The binder, a nanobody, covers a patch on a redoxin family protein from Aerococcaceae where a tryptophan-bearing loop runs into a hydrophobic helix, beside further loops with exposed backbone.

Target sequence: MTSEKMNQGELAPDFNLPDIDGNMYKLSDQKGKKVYIKYWASWCPICLAGLSEIDELSKTSEDYEIVTVVSPGHNGEKNKEDFIKWFKSLNYKNMKVLVDESGKFIEDYGIRSTPTNVIVGSDGVLVKVAPGQLNKETLDQIYKEVQ

Starting nanobody: EVQLVESGGGLVQPGGSLRLSCAASGRPLSELITAWYRQAPGKGRELVAGIITPTLRYYADSVKGRFTISRDNAKNTLYLQMNSLRPEDTAVYYCVAIEYRTVGGGYWIAFDSFYWGQGTLVTVSS

In silico complex, binder last:
Amino acid sequence: MTSEKMNQGELAPDFNLPDIDGNMYKLSDQKGKKVYIKYWASWCPICLAGLSEIDELSKTSEDYEIVTVVSPGHNGEKNKEDFIKWFKSLNYKNMKVLVDESGKFIEDYGIRSTPTNVIVGSDGVLVKVAPGQLNKETLDQIYKEVQ
Amino acid sequence: EVQLVESGGGLVQPGGSLRLSCAASGRPLSELITAWYRQAPGKGRELVAGIITPTLRYYADSVKGRFTISRDNAKNTLYLQMNSLRPEDTAVYYCVAIEYRTVGGGYWIAFDSFYWGQGTLVTVSS
Repeated sequence: MTSEKMNQGELAPDFNLPDIDGNMYKLSDQKGKKVYIKYWASWCPICLAGLSEIDELSKTSEDYEIVTVVSPGHNGEKNKEDFIKWFKSLNYKNMKVLVDESGKFIEDYGIRSTPTNVIVGSDGVLVKVAPGQLNKETLDQIYKEVQ
Repeated sequence: EVQLVESGGGLVQPGGSLRLSCAASGRPLSELITAWYRQAPGKGRELVAGIITPTLRYYADSVKGRFTISRDNAKNTLYLQMNSLRPEDTAVYYCVAIEYRTVGGGYWIAFDSFYWGQGTLVTVSS
């Protein structure tokens, strides 16, 4: 017996992470949805310049779910309490920010830079992990090809 | 290797102005992301303003409309013009240059890509 894979690749490493309000998000619960994950850091000028765009896209996107991940206490990031206070002061209303306090997300996805994009298909397959700031047009085109 | 030397800090009253300068050597700043960070007493470092590409600048919300980042490539010098200063702007200000990469037009920064200056103290007090 075999299940049909729609995308090439291995299953994405699972995670179960709280957002900044403590609500849990588990990747394996999202099967059936295409998922875009953006890894970023509060010290990253490229990331900060893109926050308003990712917040707007989180509000308007219908073809893929958008979440972002930060790792407090790792690679120069603020501690968890300071990060949450800082981020809430920016008053973004739509983007989902998941908190990887253990650093396991960094390890499991081989994160070496910011911003880094993690492309997950509706079948849970990890299609791509790639560095670099992406805009809406590029993301939309990627997700046209991702199953 | 990039060396960065800040100057222009000092004591200023609320509502006043200061201009910070950062002289760079070793590499042209035009090849790097260049930015000002600050660290207030007892706080972590905060990105204040950055020149990311020739056409893209970032300003923290707390300084928009009051601070202007600029760079003189011929002098290899980064500037921060700080107007309408407030007591909350009191901090050590750091000039920072950052190695970056591009992939298909996307910019990214590897961990440990930063060159830091020594910092210059700005105190805003009546």

Numbering is sequential along each chain and follows no antibody scheme. All structures and outcomes here are a model's predictions, untested by experiment.

## Design 1

Problem: In the binder's CDR3, W108 rests against target S113, P131 and G132, while I109 touches target I46 and pairs its backbone with T114. What does W108Q/I109H do?

Solution: Predicted binding is much weaker than for the start. Q108 hydrogen-bonds to target S113, and H109 reaches target W43 and C44 as well as I46. Burying polar histidine among these hydrophobic residues may be costly, though either edit could be responsible.

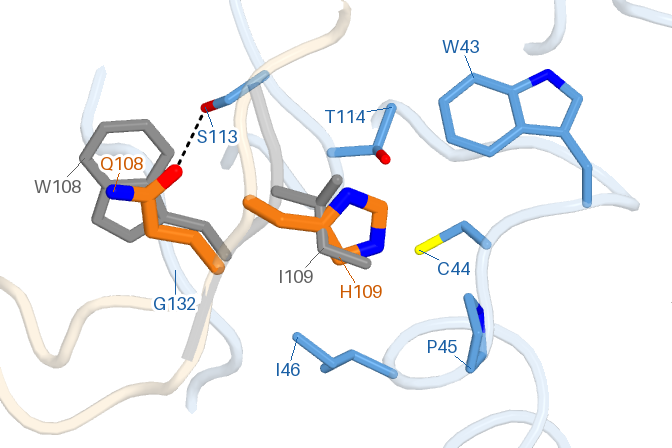
I109H and W108Q, with old side chains in gray and new ones in orange, near target W43, I46 and S113 in blue. Here and below, any dashes link polar atoms that lie close in one sampled model; the text counts only contacts that most of the models share.

## Design 2

Problem: I109V alone trims one carbon from a side chain that touches target I46. How does it compare with the start?

Solution: It scores below the start. V109 keeps the backbone bond to target T114 but touches W43 instead of I46. Isoleucine's extra carbon probably helps fill the space beside I46.

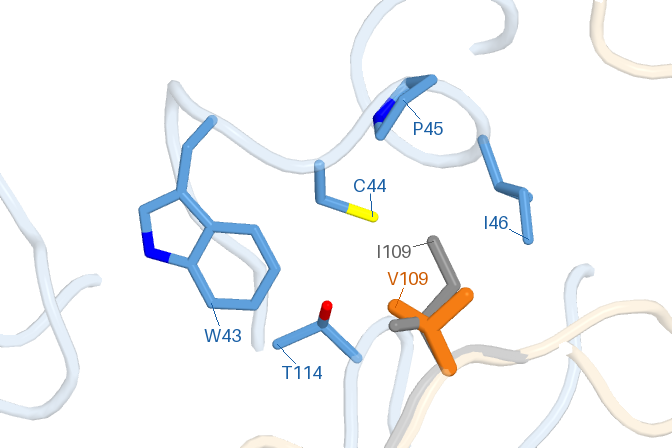
I109V beside target W43, I46 and T114.

## Design 3

Problem: Binder Y58, in CDR2, lies against target L48, and binder I109 against target I46. What follows from Y58N/I109Y?

Solution: The pair is predicted to diminish binding greatly. N58 trades target L48 for a hydrogen bond to K78, and Y109 spreads across target W43 through I46. The nanobody shifts, and its framework Y37 loses a bond to the backbone of target W43. Crowding at 109, lost packing at 58, or both may be the cause.

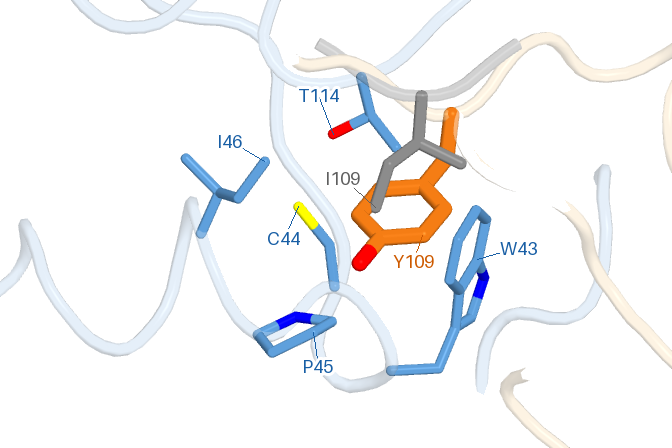
I109Y beside target W43, C44, P45 and I46.

## Design 4

Problem: Binder G106 grazes target G132 and Q133, W108 covers target S113, P131 and G132, and I109 meets target I46. How does G106H/W108L/I109Q fare?

Solution: Predicted binding is weaker, so the start remains the best design so far. H106 gains packing and a bond to the backbone of target Q133, but L108 no longer reaches target S113, nor Q109 target I46. Those losses plausibly outweigh the gain.

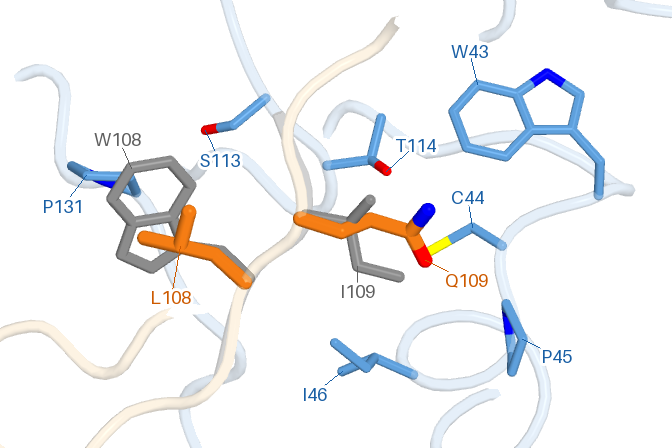
W108L and I109Q among target W43, I46, S113 and P131.

## Design 5

Problem: W108T puts a small polar residue where a large ring meets target S113, P131 and G132. What is the effect?

Solution: The edit is predicted to boost binding and is carried forward. T108 still touches target S113 and P131, and it hydrogen-bonds to S113 and to the backbone of T114 and P115. Its short side chain seems to hold a hydroxyl just where this loop offers partners, more than offsetting binder F111's lost backbone bond to target R112.

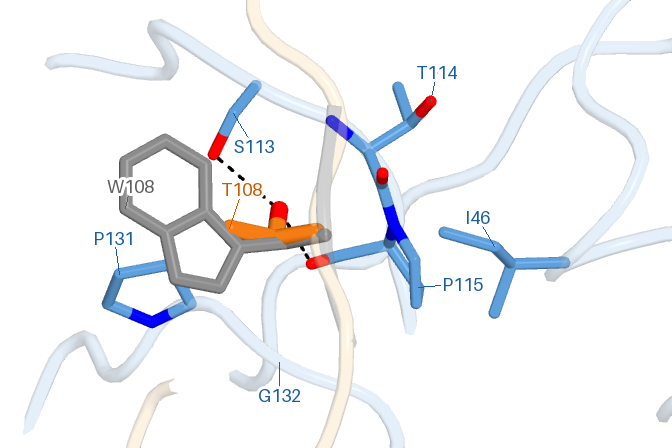
W108T beside target S113, T114, P115 and P131.

## Design 6

Problem: In CDR3, R101 brushes target P131, Y107 touches target I46 and pairs its backbone with Q133, and I109 now contacts target W43 and I46. What does R101V/Y107L/I109V do?

Solution: It scores above the best design so far, and all three edits are kept. V101 has no lasting target contact, L107 preserves the tyrosine's contacts, and V109 lets go of target I46. Since I109V alone is unfavorable in the starting design, the gain probably comes from 101 or 107, though their contacts do not explain it.

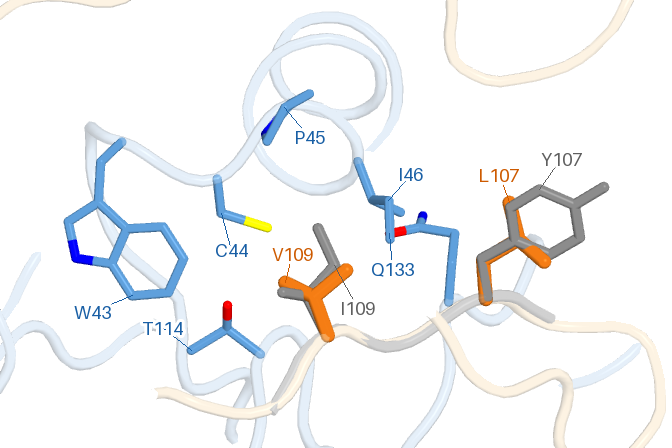
I109V and Y107L near target W43, I46 and Q133.

## Design 7

Problem: Binder G106 lies lightly against target G132 and Q133, and binder T108 bonds to target S113, T114 and P115. What happens with G106E/T108W?

Solution: Predicted binding becomes far weaker. E106 contacts target G132 and L134, while W108 packs without any of the threonine's hydrogen bonds. Their loss is the likely cause, in line with Design 5, although the glutamate may contribute.

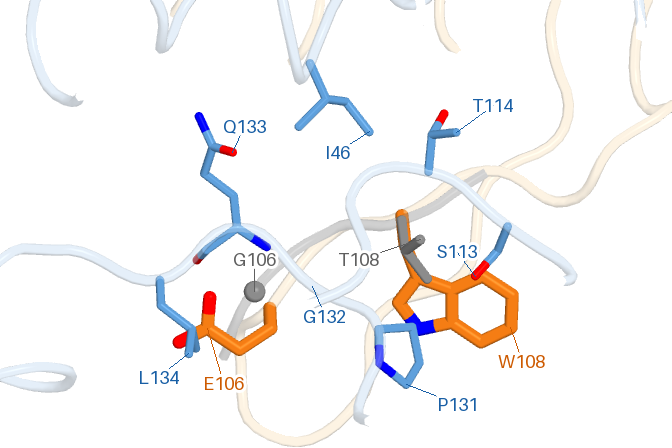
T108W and G106E near target S113, P131, G132 and L134.

## Design 8

Problem: Binder L107 touches target I46 and shares a backbone hydrogen bond with Q133. How does L107P compare?

Solution: Proline is predicted to diminish binding. P107 keeps both interactions, but binder V109 slips from target W43 to I46, and binder F111 loses target T114. The rigid ring may unsettle this stretch of CDR3.

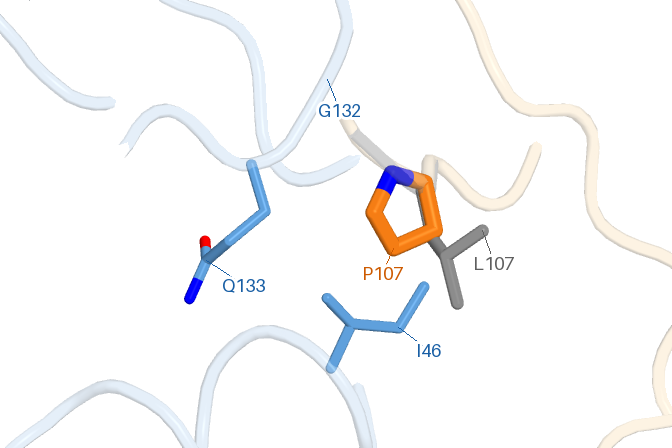
L107P beside target I46, G132 and Q133.

## Design 9

Problem: Binder F111, in CDR3, nestles among target Y39, W43, N75, I111, R112 and T114, while binder G106 skims target G132 and Q133. What comes of G106A/F111L?

Solution: The result scores far below the best design so far. A106 touches target G132. Binder L111 makes a backbone bond to target R112 but does not reach target Y39, I111 or T114. This pocket probably prefers a full aromatic ring, though a cost from losing glycine cannot be excluded.

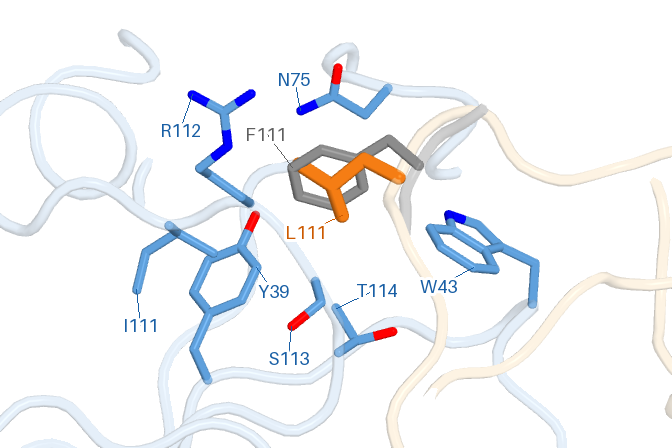
F111L among target Y39, W43, N75, I111 and R112.

## Design 10

Problem: In CDR2, L56 grazes target A49 and Y58 leans on target L48; in CDR3, T108 bonds to target S113, T114 and P115. What does L56V/Y58F/T108I do?

Solution: These edits are predicted to diminish binding sharply. V56 makes no stable contact, F58 keeps target L48, and I108 packs without hydrogen bonds. Binder L107 also loses its backbone bond to target Q133. Isoleucine branches like threonine, which points to the missing hydroxyl, but the edit is not isolated.

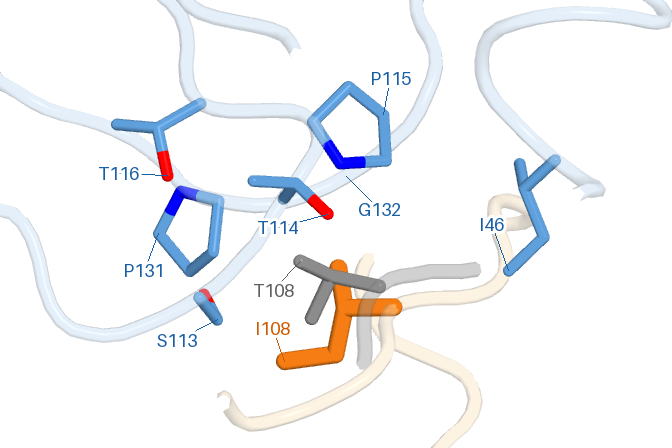
T108I beside target S113, T114, P115 and P131.

## Design 11

Problem: Binder L56 only just reaches target A49. What is the effect of L56F?

Solution: Predicted binding is much weaker. F56 settles against target A49, and binder T108 loses touch with target G132. These small changes do not account for so large a drop.

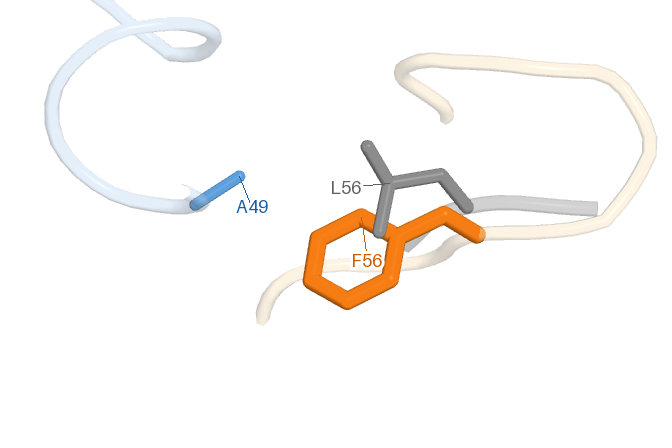
L56F beside target A49.

## Design 12

Problem: Binder Y58 contacts target L48, G106 brushes target G132 and Q133, and F111 fills the pocket by target Y39. How does Y58Q/G106A/F111Y fare?

Solution: It scores far below Design 6, still the best design so far. Q58 touches target L48 and A49, and A106 presses closer to target G132 and Q133. Y111 retains its pocket contacts except target Y39, and binder I33 loses target P45. The added hydroxyl may suit the pocket poorly, but either other edit could matter, and G106A also appears in Design 9.

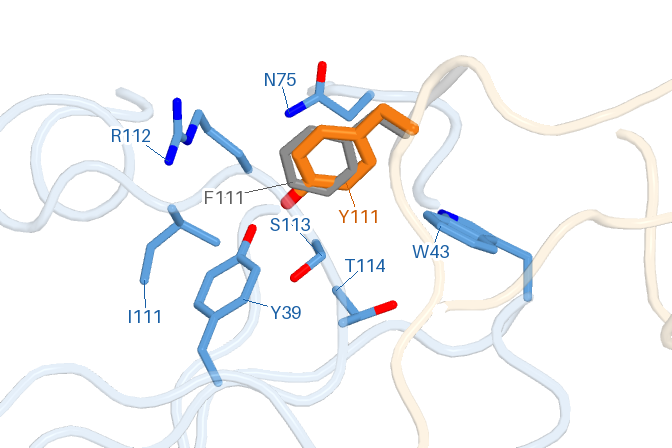
F111Y among target Y39, W43, N75, I111 and R112.

## Design 13

Problem: Binder V109 and F114, both in CDR3, rest against target W43. What follows from V109I/F114L?

Solution: Predicted binding is stronger, and both edits are carried forward. I109 spans target W43 and I46, L114 keeps target W43, and framework R45 gains a backbone hydrogen bond to target K78. Fuller packing by isoleucine would agree with Design 2, though the leucine may share the credit.

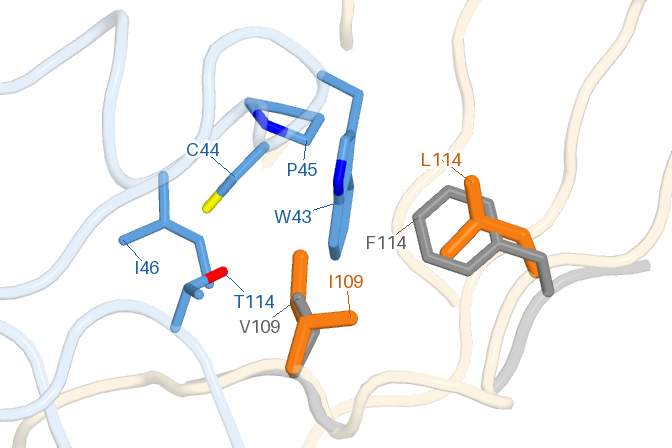
V109I and F114L near target W43, P45 and I46.

## Design 14

Problem: Binder Y58 touches target L48, T108 bonds to the target's S113 loop, and I109 bridges target W43 and I46 while pairing with the backbone of T114. What does Y58S/T108L/I109P do?

Solution: The combination scores far below the best design so far. The model cannot place the nanobody reliably, so no new contacts can be read. Chemistry suggests several costs: serine offers little to pack with, leucine has no hydroxyl, and proline has no backbone NH to donate.

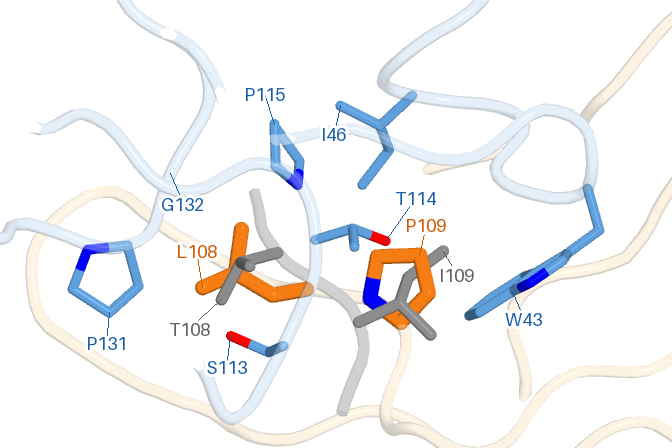
T108L and I109P with target W43, I46, S113 and T114.

## Design 15

Problem: Binder T108 bonds to target S113, T114 and P115, I109 touches target W43 and I46, and A110 skims target R112 and S113. What happens with T108W/I109V/A110D?

Solution: This set is predicted to diminish binding. W108 gives up the threonine's hydrogen bonds, and V109 loses target I46. D110 stays at the fringe of target R112 with no salt bridge, so it probably offers little compensation.

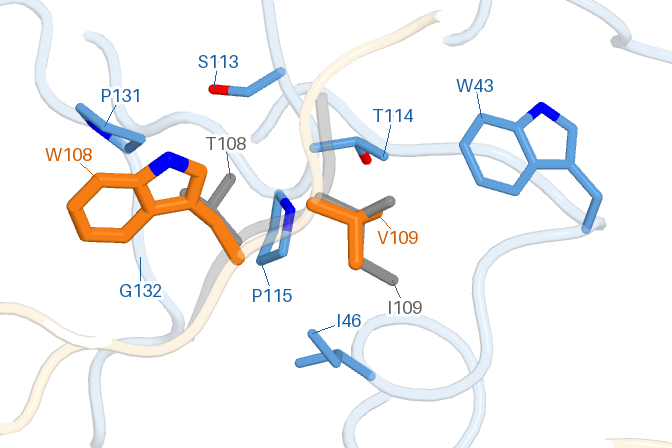
T108W and I109V near target W43, I46, S113 and P131.

## What the predictions favor

Design 13 is the best overall. It differs from the start by R101V/Y107L/W108T/F114L, with much stronger predicted binding and a confidently modelled interface.

Final sequence: EVQLVESGGGLVQPGGSLRLSCAASGRPLSELITAWYRQAPGKGRELVAGIITPTLRYYADSVKGRFTISRDNAKNTLYLQMNSLRPEDTAVYYCVAIEYVTVGGGLTIAFDSLYWGQGTLVTVSS

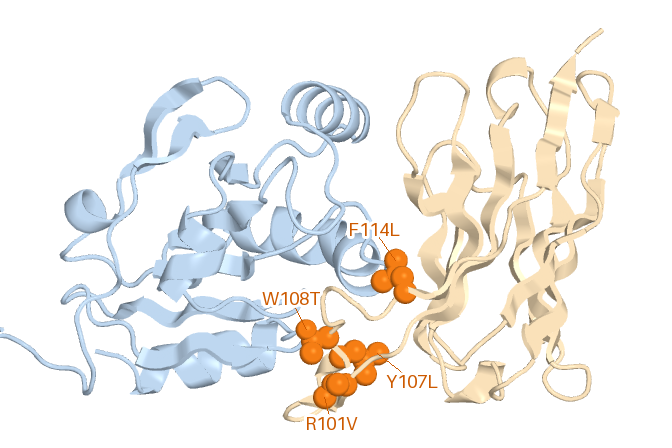
The whole final complex, with the target in pale blue, the binder in pale orange and the side chains changed by R101V/Y107L/W108T/F114L as orange spheres.

The predictions favor a CDR3 whose backbone pairs with the target's: binder 107 with Q133, 109 with T114, and 111 with R112. The clearest side-chain preferences are threonine at 108, bonding to the target's S113 loop, and isoleucine at 109, bridging target W43 and I46. Phenylalanine at 111 and leucine at 107 and 114 also appear suitable, although that evidence comes mostly from combined edits. Binder I33, L47, I52, Y58 and I98 supply hydrophobic cover for target P45, I46 and L48, while binder Y37 bonds to the backbone of target W43.

The predictions argue against proline at binder 107, phenylalanine at 56 and tryptophan at 108. Less directly, they disfavor polar, aromatic or proline residues at 109, and replacing G106, Y58 or F111. Well-placed hydrogen bonds and snug hydrophobic packing appear to count for more on this surface than added bulk.